Researcher: Which surface of the target does the binder cover?

Modeller: It covers a patch of beta strands and adjoining loops, where threonines mix with hydrophobic side chains and an aspartate. The target is an EfeO-type cupredoxin-like domain-containing protein from Nitrospira. All structures and binding outcomes here are computed, not measured.

Researcher: The target sequence is MGACRLIGAVGLMIALQVAGTQAADVAQPVPPFVVPMAADGVQRATIILDSYSYTPNHVIVEAGKPVELTLTSVTTITPHNFIIKELSVEQDVSAGKTITIKFTPTQTGTFPIYCDKRLWPLPSHRNKGMEGKFEVK

The starting nanobody, numbered sequentially rather than by an antibody scheme, is QVQLQESGGGLVQAGGSLRLSCAASGSISGIYFWGWYRQAPGKLRELVAAILNNGRTFYADSVKGRFTISRDNAKNTVYLQMNSLKAEDTAVYYCNAIGFYDSSQDNYWGQGTQVTVSS

Predicted complex (target, then binder):
């Protein structure tokens, strides 16, 4: 009559520590870029154009010395441009293209960089965040 | 000091596949752009594929659906898987990596690897 089976339940509480996904993998703006002077006296930088950003988006150069910017667009369809109105820099950059521009800024200050492309009724690319700063010291 | 070394190029028949690798020597941190460019004789160098530090990818229209870029951060290596190859894919393929160290931009290029697609 009646075998009583006592199975001792040892409750092991495993504290599951979920390693949170680090937000460091979320895209962050790169720091302000002080463009180095190359041995030939030219200040060279590469700027990646994406929807809707420039990377870097804060570029710092020395006045009175030549600047050479390589603009590489990694967008699939959307055209962009690169405008520094106060320095008379306006360059279209078609989707997937790389363009090199050269200029010598003499006016010191901090000037907006922006993309003025727009497909109405959508917001302009600038309003979507495609802007930055070009600083001439 | 960082150097990029491409490998995996060669001769392949149309419709075939190749996998390019670009391995970085030394310790790389701060890379935010990996790109594969190609240049055929008499043509300008063009961006074929790219991968950003946030994982976003780009493909030129001529290679979409056939090429796949990926990276292995543990090996400091980026790959280009090229499927359904066409004669028009014949070119020298160059690896490019761009990053920052402190306030300085580092822009690295490999020496290139030849891909030749025969019909």
């Amino acid at each position: 009559m009646g075998a009583c089976r006592l199975i001792g339940a040892v409750g092991l509480m495993i504290a599951l520590q979920v390693a949170g996904t680090q937000a460091a993998d979320v895209a962050q703006p790169v720091p302000p870029f002080v463009v180095p002077m190359a041995a030939d006296g030219v200040q060279r930088a590469t700027i990646i154009l994406d929807s809707y950003s420039y990377t870097p988006n804060h570029v710092i150069v020395e006045a009175g010395k030549p600047v050479e910017l390589t603009l590489t667009s990694v967008t699939t369809i959307t055209p962009h441009n690169f405008i520094i109105k106060e320095l008379s820099v306006e360059q279209d950059v078609s989707a997937g293209k790389t363009i090199t521009i050269k200029f010598t800024p003499t006016q010191t200050g901090t000037f907006p960089i922006y993309c003025d492309k727009r497909l109405w009724p959508l917001p302009s690319h600038r309003n979507k965040g495609m802007e930055g700063k070009f600083e001439v010291k | 000091q960082v150097q990029l070394q491409e490998s995996g190029g060669g001769l392949v028949q149309a419709g075939g596949s190749l996998r390019l690798s670009c391995a970085a020597s030394g310790s790389i941190s701060g890379i935010y752009f990996w790109g594969w460019y190609r240049q055929a004789p008499g043509k300008l160098r063009e961006l074929v594929a790219a991968i950003l530090n946030n994982g976003r990818t780009f493909y030129a229209d001529s290679v979409k659906g056939r090429f796949t870029i990926s990276r292995d951060n543990a090996k400091n290596t980026v790959y280009l898987q090229m499927n359904s190859l066409k004669a028009e894919d014949t070119a020298v393929y160059y690896c490019n990596a761009i990053g920052f160290y402190d306030s300085s931009q580092d822009n690295y290029w490999g020496q290139g690897t030849q891909v030749t697609v025969s019909s």

What happens on swapping binder Arg56 to Leu in CDR2?

Modeller: The variant is a poorer predicted binder than the start, which remains our baseline, the best design so far. Arg56 forms a salt bridge with target Asp50, and with leucine the binder cannot be placed reliably. Losing the charge pair is the likely cause.

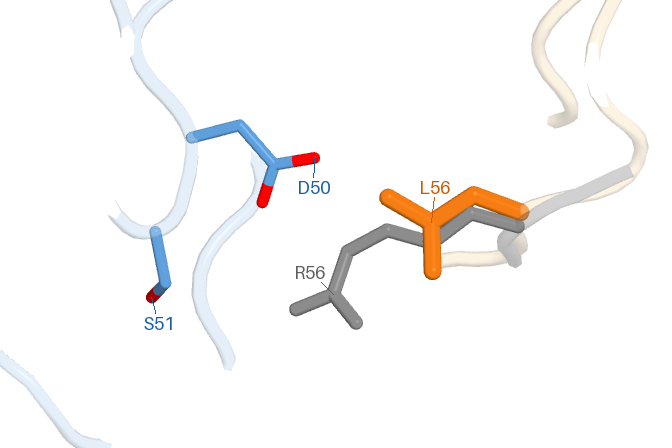
Arg56 to Leu is overlaid on the earlier pose by target Asp50 and Ser51, with the old side chain gray, the new orange and the target blue. Only one of the repeated predictions is pictured each time, with dashes for its possible hydrogen bonds; the description keeps to bonds found in a majority of the models.

Researcher: And Asn53 to Leu, in the same loop?

Modeller: That is predicted to be neutral, so the baseline stays. Asn53 grazes target Asp25, while leucine, in a shifted pose, grazes target Gln28. Neither seems to contribute much.

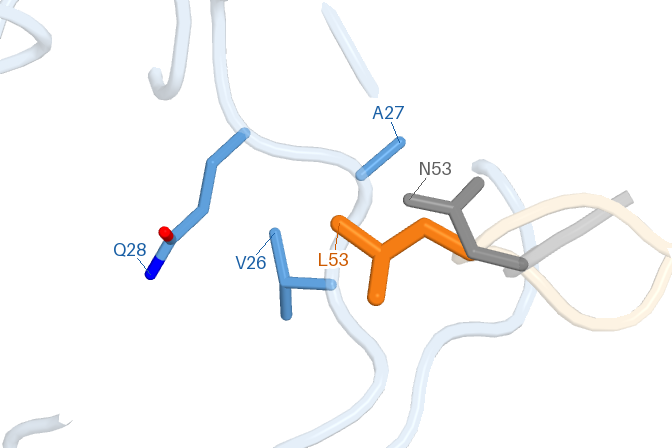
Asn53 to Leu is shown near target Val26, Ala27 and Gln28.

Researcher: What about Phe33 to Leu, Phe58 to Leu and Phe100 to Tyr, one in each CDR?

Modeller: Together they rank lower. In the baseline, Phe33 rests on target Ile48 and Val74, Phe58 covers target Val74, Thr75, Thr76 and Gly96, and Phe100 meets target Val30 and Phe33. The variant has no dependable pose. Leucines may cover less surface than rings, but no swap is isolated.

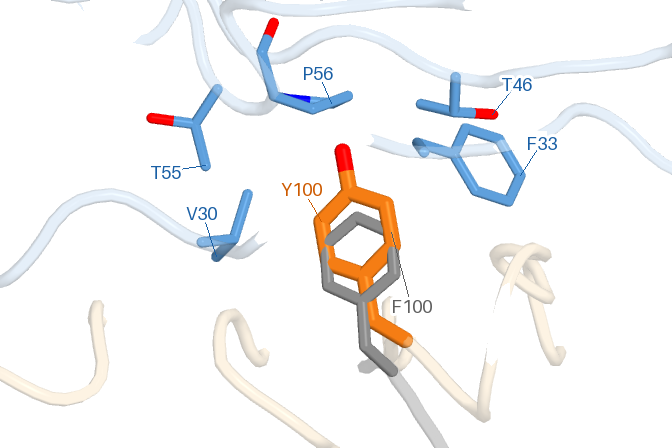
Phe100 to Tyr is overlaid on the earlier pose near target Val30 and Phe33.

Researcher: Suppose Phe100 to Tyr comes with Tyr32 to His in CDR1.

Modeller: The pair is expected to reduce affinity. Binder Tyr32 lies against target Val30 and Thr55, and after the swaps the binder's placement is uncertain. A smaller, more polar ring at 32 could be responsible, as could the added hydroxyl at 100.

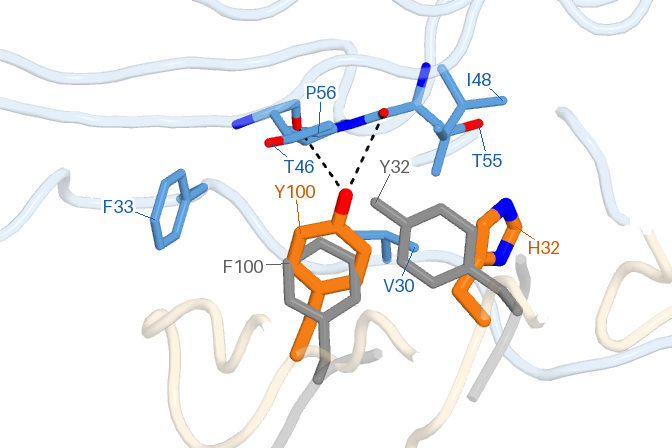
Phe100 to Tyr and Tyr32 to His appear with target Val30, Phe33 and Thr55.

Researcher: How do Ile98 to Pro and Gln105 to Trp fare in CDR3?

Modeller: They give a better predicted binder, which becomes the baseline. Proline keeps isoleucine's contact with target Thr46, but tryptophan has no steady partner, whereas glutamine lay against target Phe33. The pose shifts, and binder Asn107 loses its hydrogen bond to Thr46. These contacts don't explain the gain.

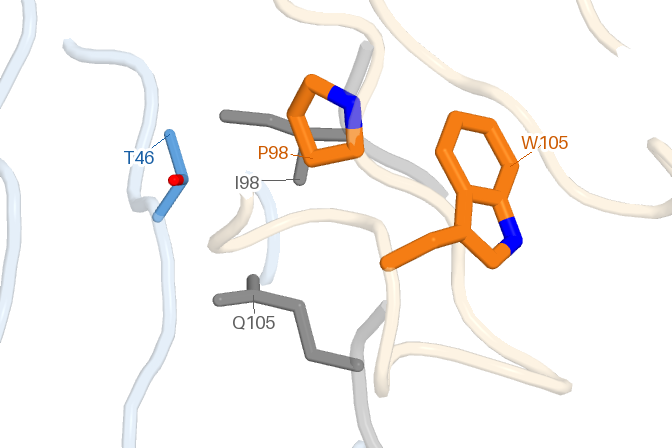
Gln105 to Trp and Ile98 to Pro appear with target Thr46, the old binder overlaid on the new pose.

Researcher: What of Gly55 to Trp in CDR2 with Gly99 to Gln in CDR3?

Modeller: That is computed to be strongly unfavorable. Gly55 has no stable contact, Gly99 only brushes target Phe33, and the variant finds no convincing pose. The loops may need glycine's flexibility or lack room for these side chains.

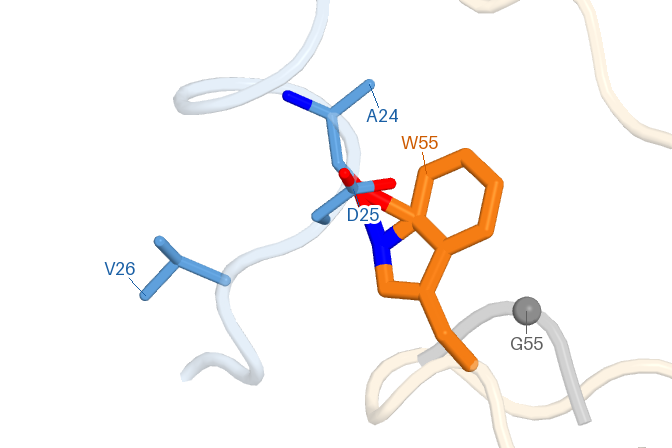
Gly55 to Trp is shown near target Ala24, Asp25 and Val26.

Researcher: And Ser103 to Tyr, in CDR3?

Modeller: It ranks far lower. In this baseline the serine sits against target Phe33 and Pro36, while the tyrosine variant cannot be positioned with confidence. A large ring probably doesn't fit there in this pose.

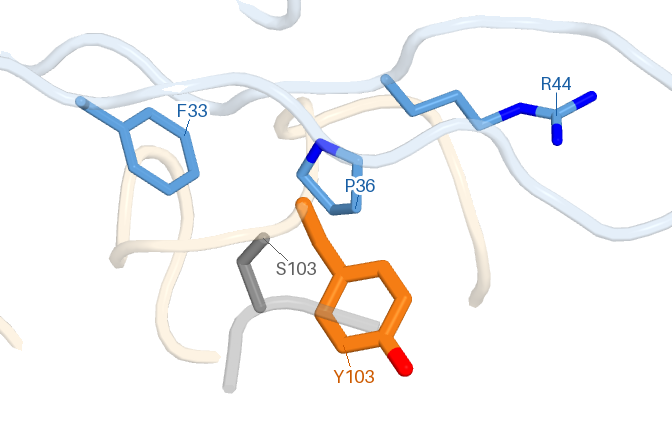
Ser103 to Tyr is overlaid on the earlier pose by target Phe33, Pro36 and Arg44.

Researcher: What about Asn54 to Ser in CDR2, plus Ser103 to Gly and Ser104 to Thr?

Modeller: The set is predicted to be highly deleterious. Asn54 and Ser104 only skim target Asp25 and Pro36, respectively, and no reliable pose survives the swaps. Losing Ser103's packing is a plausible cause, though the other changes may matter.

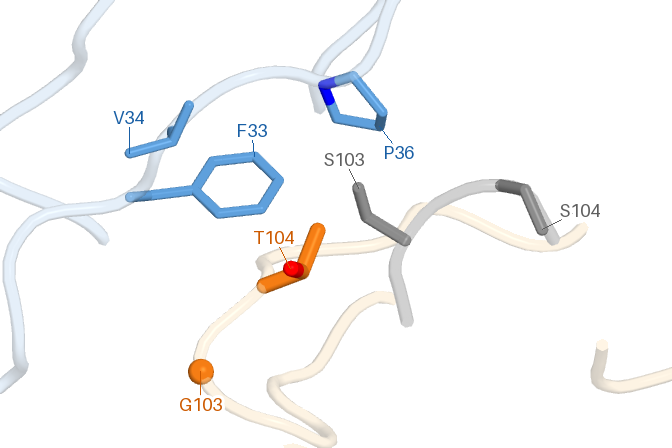
Ser103 to Gly and Ser104 to Thr are overlaid on the earlier pose by target Phe33, Val34 and Pro36.

Researcher: How does Leu52 to Asn in CDR2 do?

Modeller: It is expected to reduce affinity sharply. Leucine presses against target Val74, and with asparagine the docking becomes uncertain. The side chains are similar in size, which suggests that this spot needs a nonpolar one.

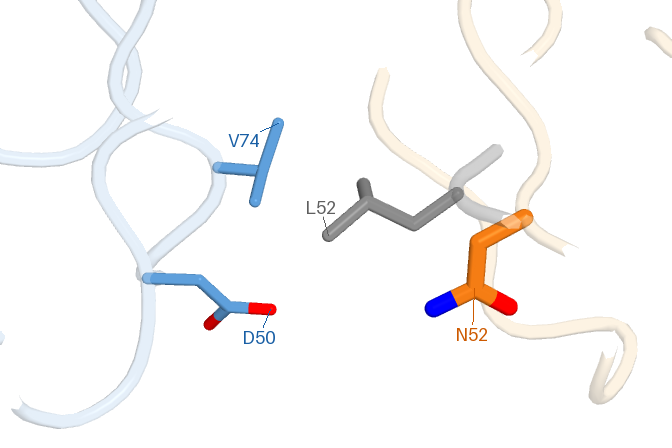
Leu52 to Asn appears with target Asp50 and Val74.

Researcher: What happens with binder Phe33 to Tyr, Arg56 to Lys and Phe58 to Trp?

Modeller: The result is a much poorer predicted binder. The original rings share target Val74, the arginine pairs with target Asp50, and the variant has no trustworthy pose. Aromatic character and charge are preserved, so exact shape or hydrogen bonding may matter somewhere in this trio.

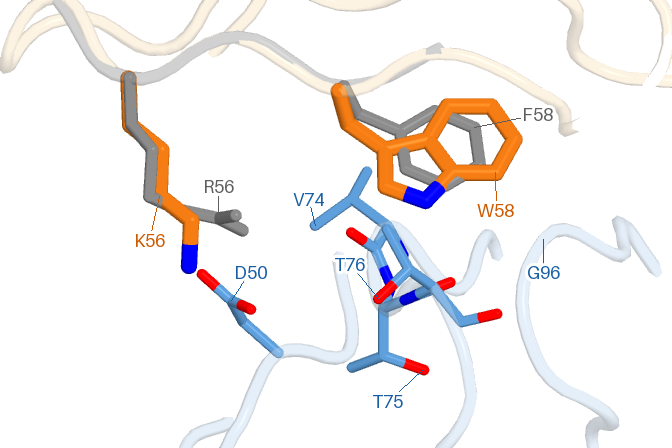
Phe58 to Trp and Arg56 to Lys are overlaid on the earlier pose near target Asp50, Val74 and Thr76.

Researcher: And Gly55 to Asn, with Pro98 to Ile and Asp102 to Gly in CDR3?

Modeller: This combination ranks higher and is carried forward. The restored isoleucine reaches target Ile48 as well as Thr46, while positions 55 and 102 have no steady contact before or after. The pose shifts, and binder Trp105 now settles against target Phe33, Thr55 and Pro56. The added packing probably helps, though no single swap can take the credit.

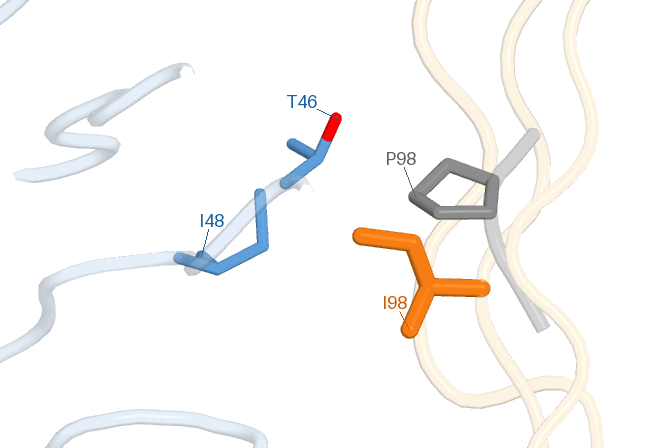
Pro98 to Ile is shown with target Thr46 and Ile48.

Researcher: What about Tyr32 to Gly, with Ala50 to Met and Arg56 to Pro in CDR2?

Modeller: They are computed to be very unfavorable. Tyr32 now lies on target Ile48 and Thr55, Ala50 grazes target Val74, and Arg56 holds its salt bridge. The variant cannot be placed reliably, perhaps because it loses a ring and a charge while adding bulk and a backbone constraint.

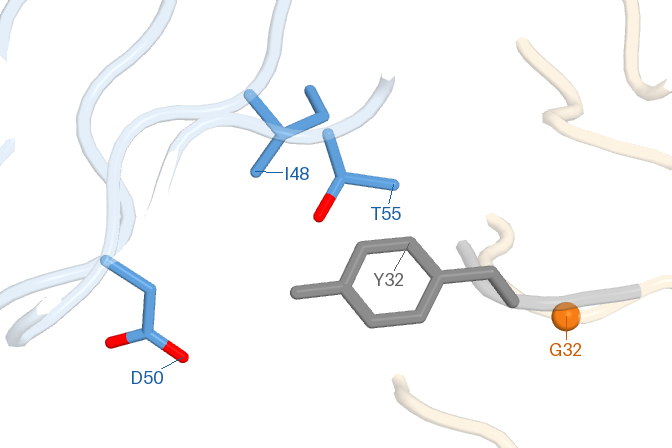
Tyr32 to Gly is overlaid on the earlier pose by target Ile48, Asp50 and Thr55.

Researcher: What does reverting Trp105 to Gln do?

Modeller: The design ranks far lower. Tryptophan hydrogen-bonds to the backbone of target Pro31 and covers target Phe33, Thr55 and Pro56. Glutamine keeps the Phe33 contact but otherwise turns to target Thr46, bonding to its backbone. As the pose shifts, binder Phe58 and Phe100 gain packing, but framework Tyr37 loses its hold on target Thr72 and Thr98. This round isolates the tryptophan, whose broad ring seems to support the whole binding orientation.

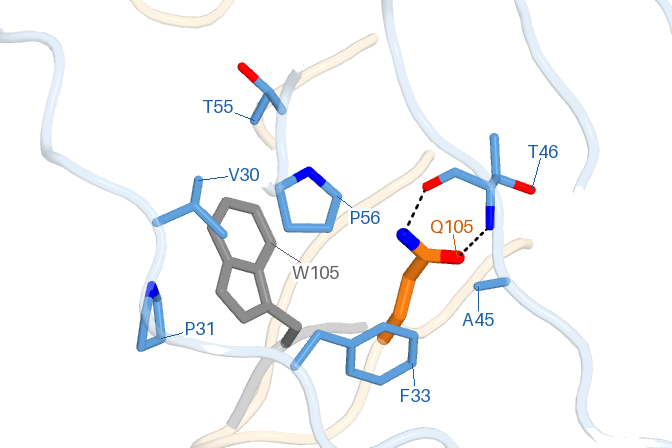
Trp105 to Gln appears with target Pro31, Phe33, Thr46, Thr55 and Pro56.

Researcher: And Asn96 to Ser, at the base of CDR3?

Modeller: It is expected to enhance affinity and joins the baseline. Asparagine only brushes target Thr46, and serine has no lasting contact, but binder Asn107 gains packing against target Ala45. The smaller residue may help indirectly by letting the loop settle.

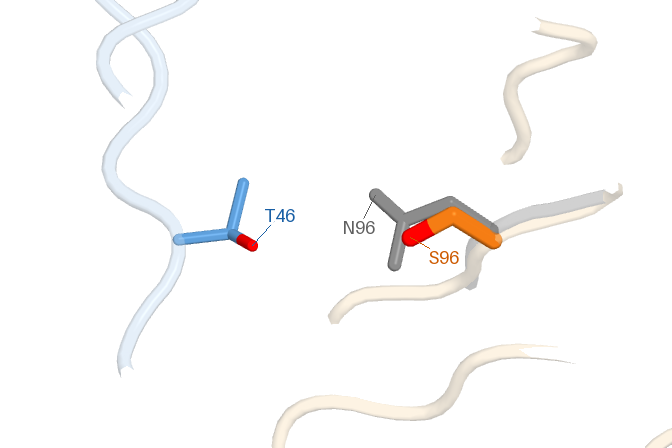
Asn96 to Ser is shown near target Thr46.

Researcher: How about Tyr32 to Phe, Ala50 to Leu and Arg56 to His?

Modeller: That makes a far poorer predicted binder. Tyr32 contacts target Ile48 and Thr55, Ala50 has no steady partner, and the variant's pose is unresolved. Histidine, shorter and mostly uncharged, probably cannot replace arginine at target Asp50, although the other swaps may contribute.

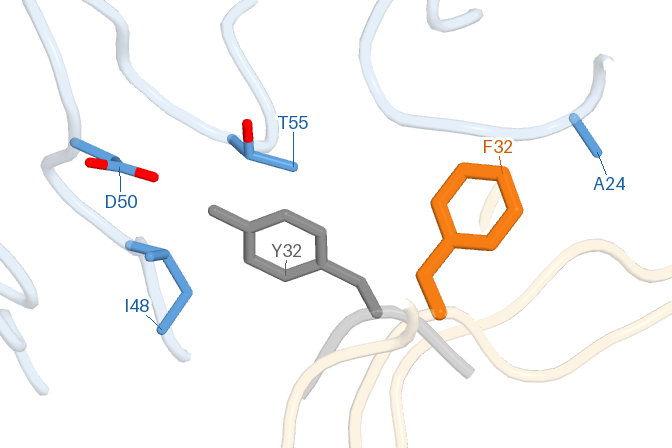
Tyr32 to Phe appears with target Ile48, Asp50 and Thr55.

Researcher: What does Ser103 to Ile do?

Modeller: It is predicted to be neutral and is not kept. Serine now just touches target Pro31, and isoleucine lightly touches Pro31 and Pro32. Binder Ser104 gains a hydrogen bond to the Pro32 backbone and Trp105 gains packing there, without evident benefit. Position 103 seems less confined than in the pose where tyrosine was tried.

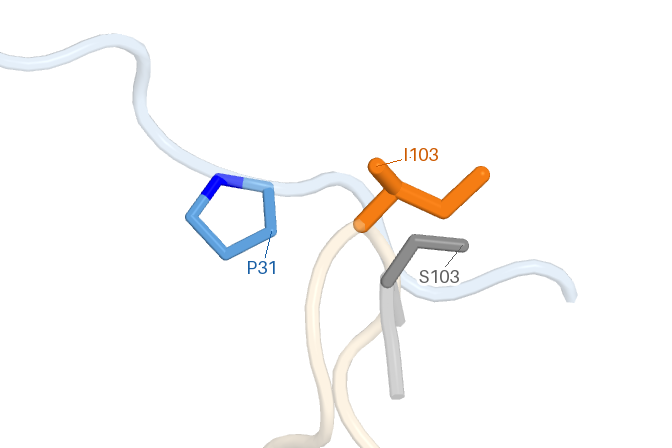
Ser103 to Ile is shown beside target Pro31.

Researcher: Which design is best overall?

Modeller: It carries Gly55 to Asn, Asn96 to Ser, Asp102 to Gly and Gln105 to Trp. It ranks far above the start and has a confidently predicted interface. Its sequence is QVQLQESGGGLVQAGGSLRLSCAASGSISGIYFWGWYRQAPGKLRELVAAILNNNRTFYADSVKGRFTISRDNAKNTVYLQMNSLKAEDTAVYYCSAIGFYGSSWDNYWGQGTQVTVSS

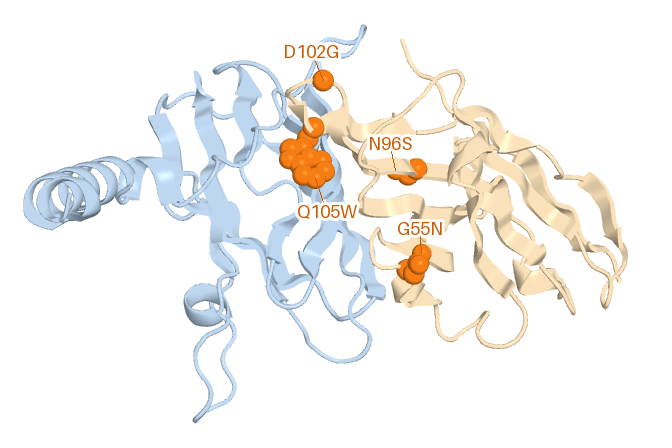
The final complex shows the target in pale blue and the binder in pale orange, with side chains that differ from the start as orange spheres.

Researcher: So what does this target want from a binder?

Modeller: The predictions favor broad nonpolar packing alongside a salt bridge from binder Arg56 to target Asp50. They favor tryptophan at binder 105, over target Pro31, Phe33, Thr55 and Pro56, and a nonpolar leucine at binder 52. Binder Tyr32, Phe33, Phe58 and Ile98 supply rings and branched bulk around target Ile48 and Val74, and binder Phe100 meets Pro31, though these five change only in groups. Target threonines offer hydrogen bonds: Thr72 to binder Tyr37, and Thr46 to binder Asn107 and Trp109. Serine is preferred to asparagine at binder 96.

The predictions argue against replacing the binder's Arg56, making position 52 polar or returning 105 to glutamine. They also suggest caution with changing several interface rings at once, or adding large side chains at loop positions 55, 99 and 103, where the available room may depend on the pose.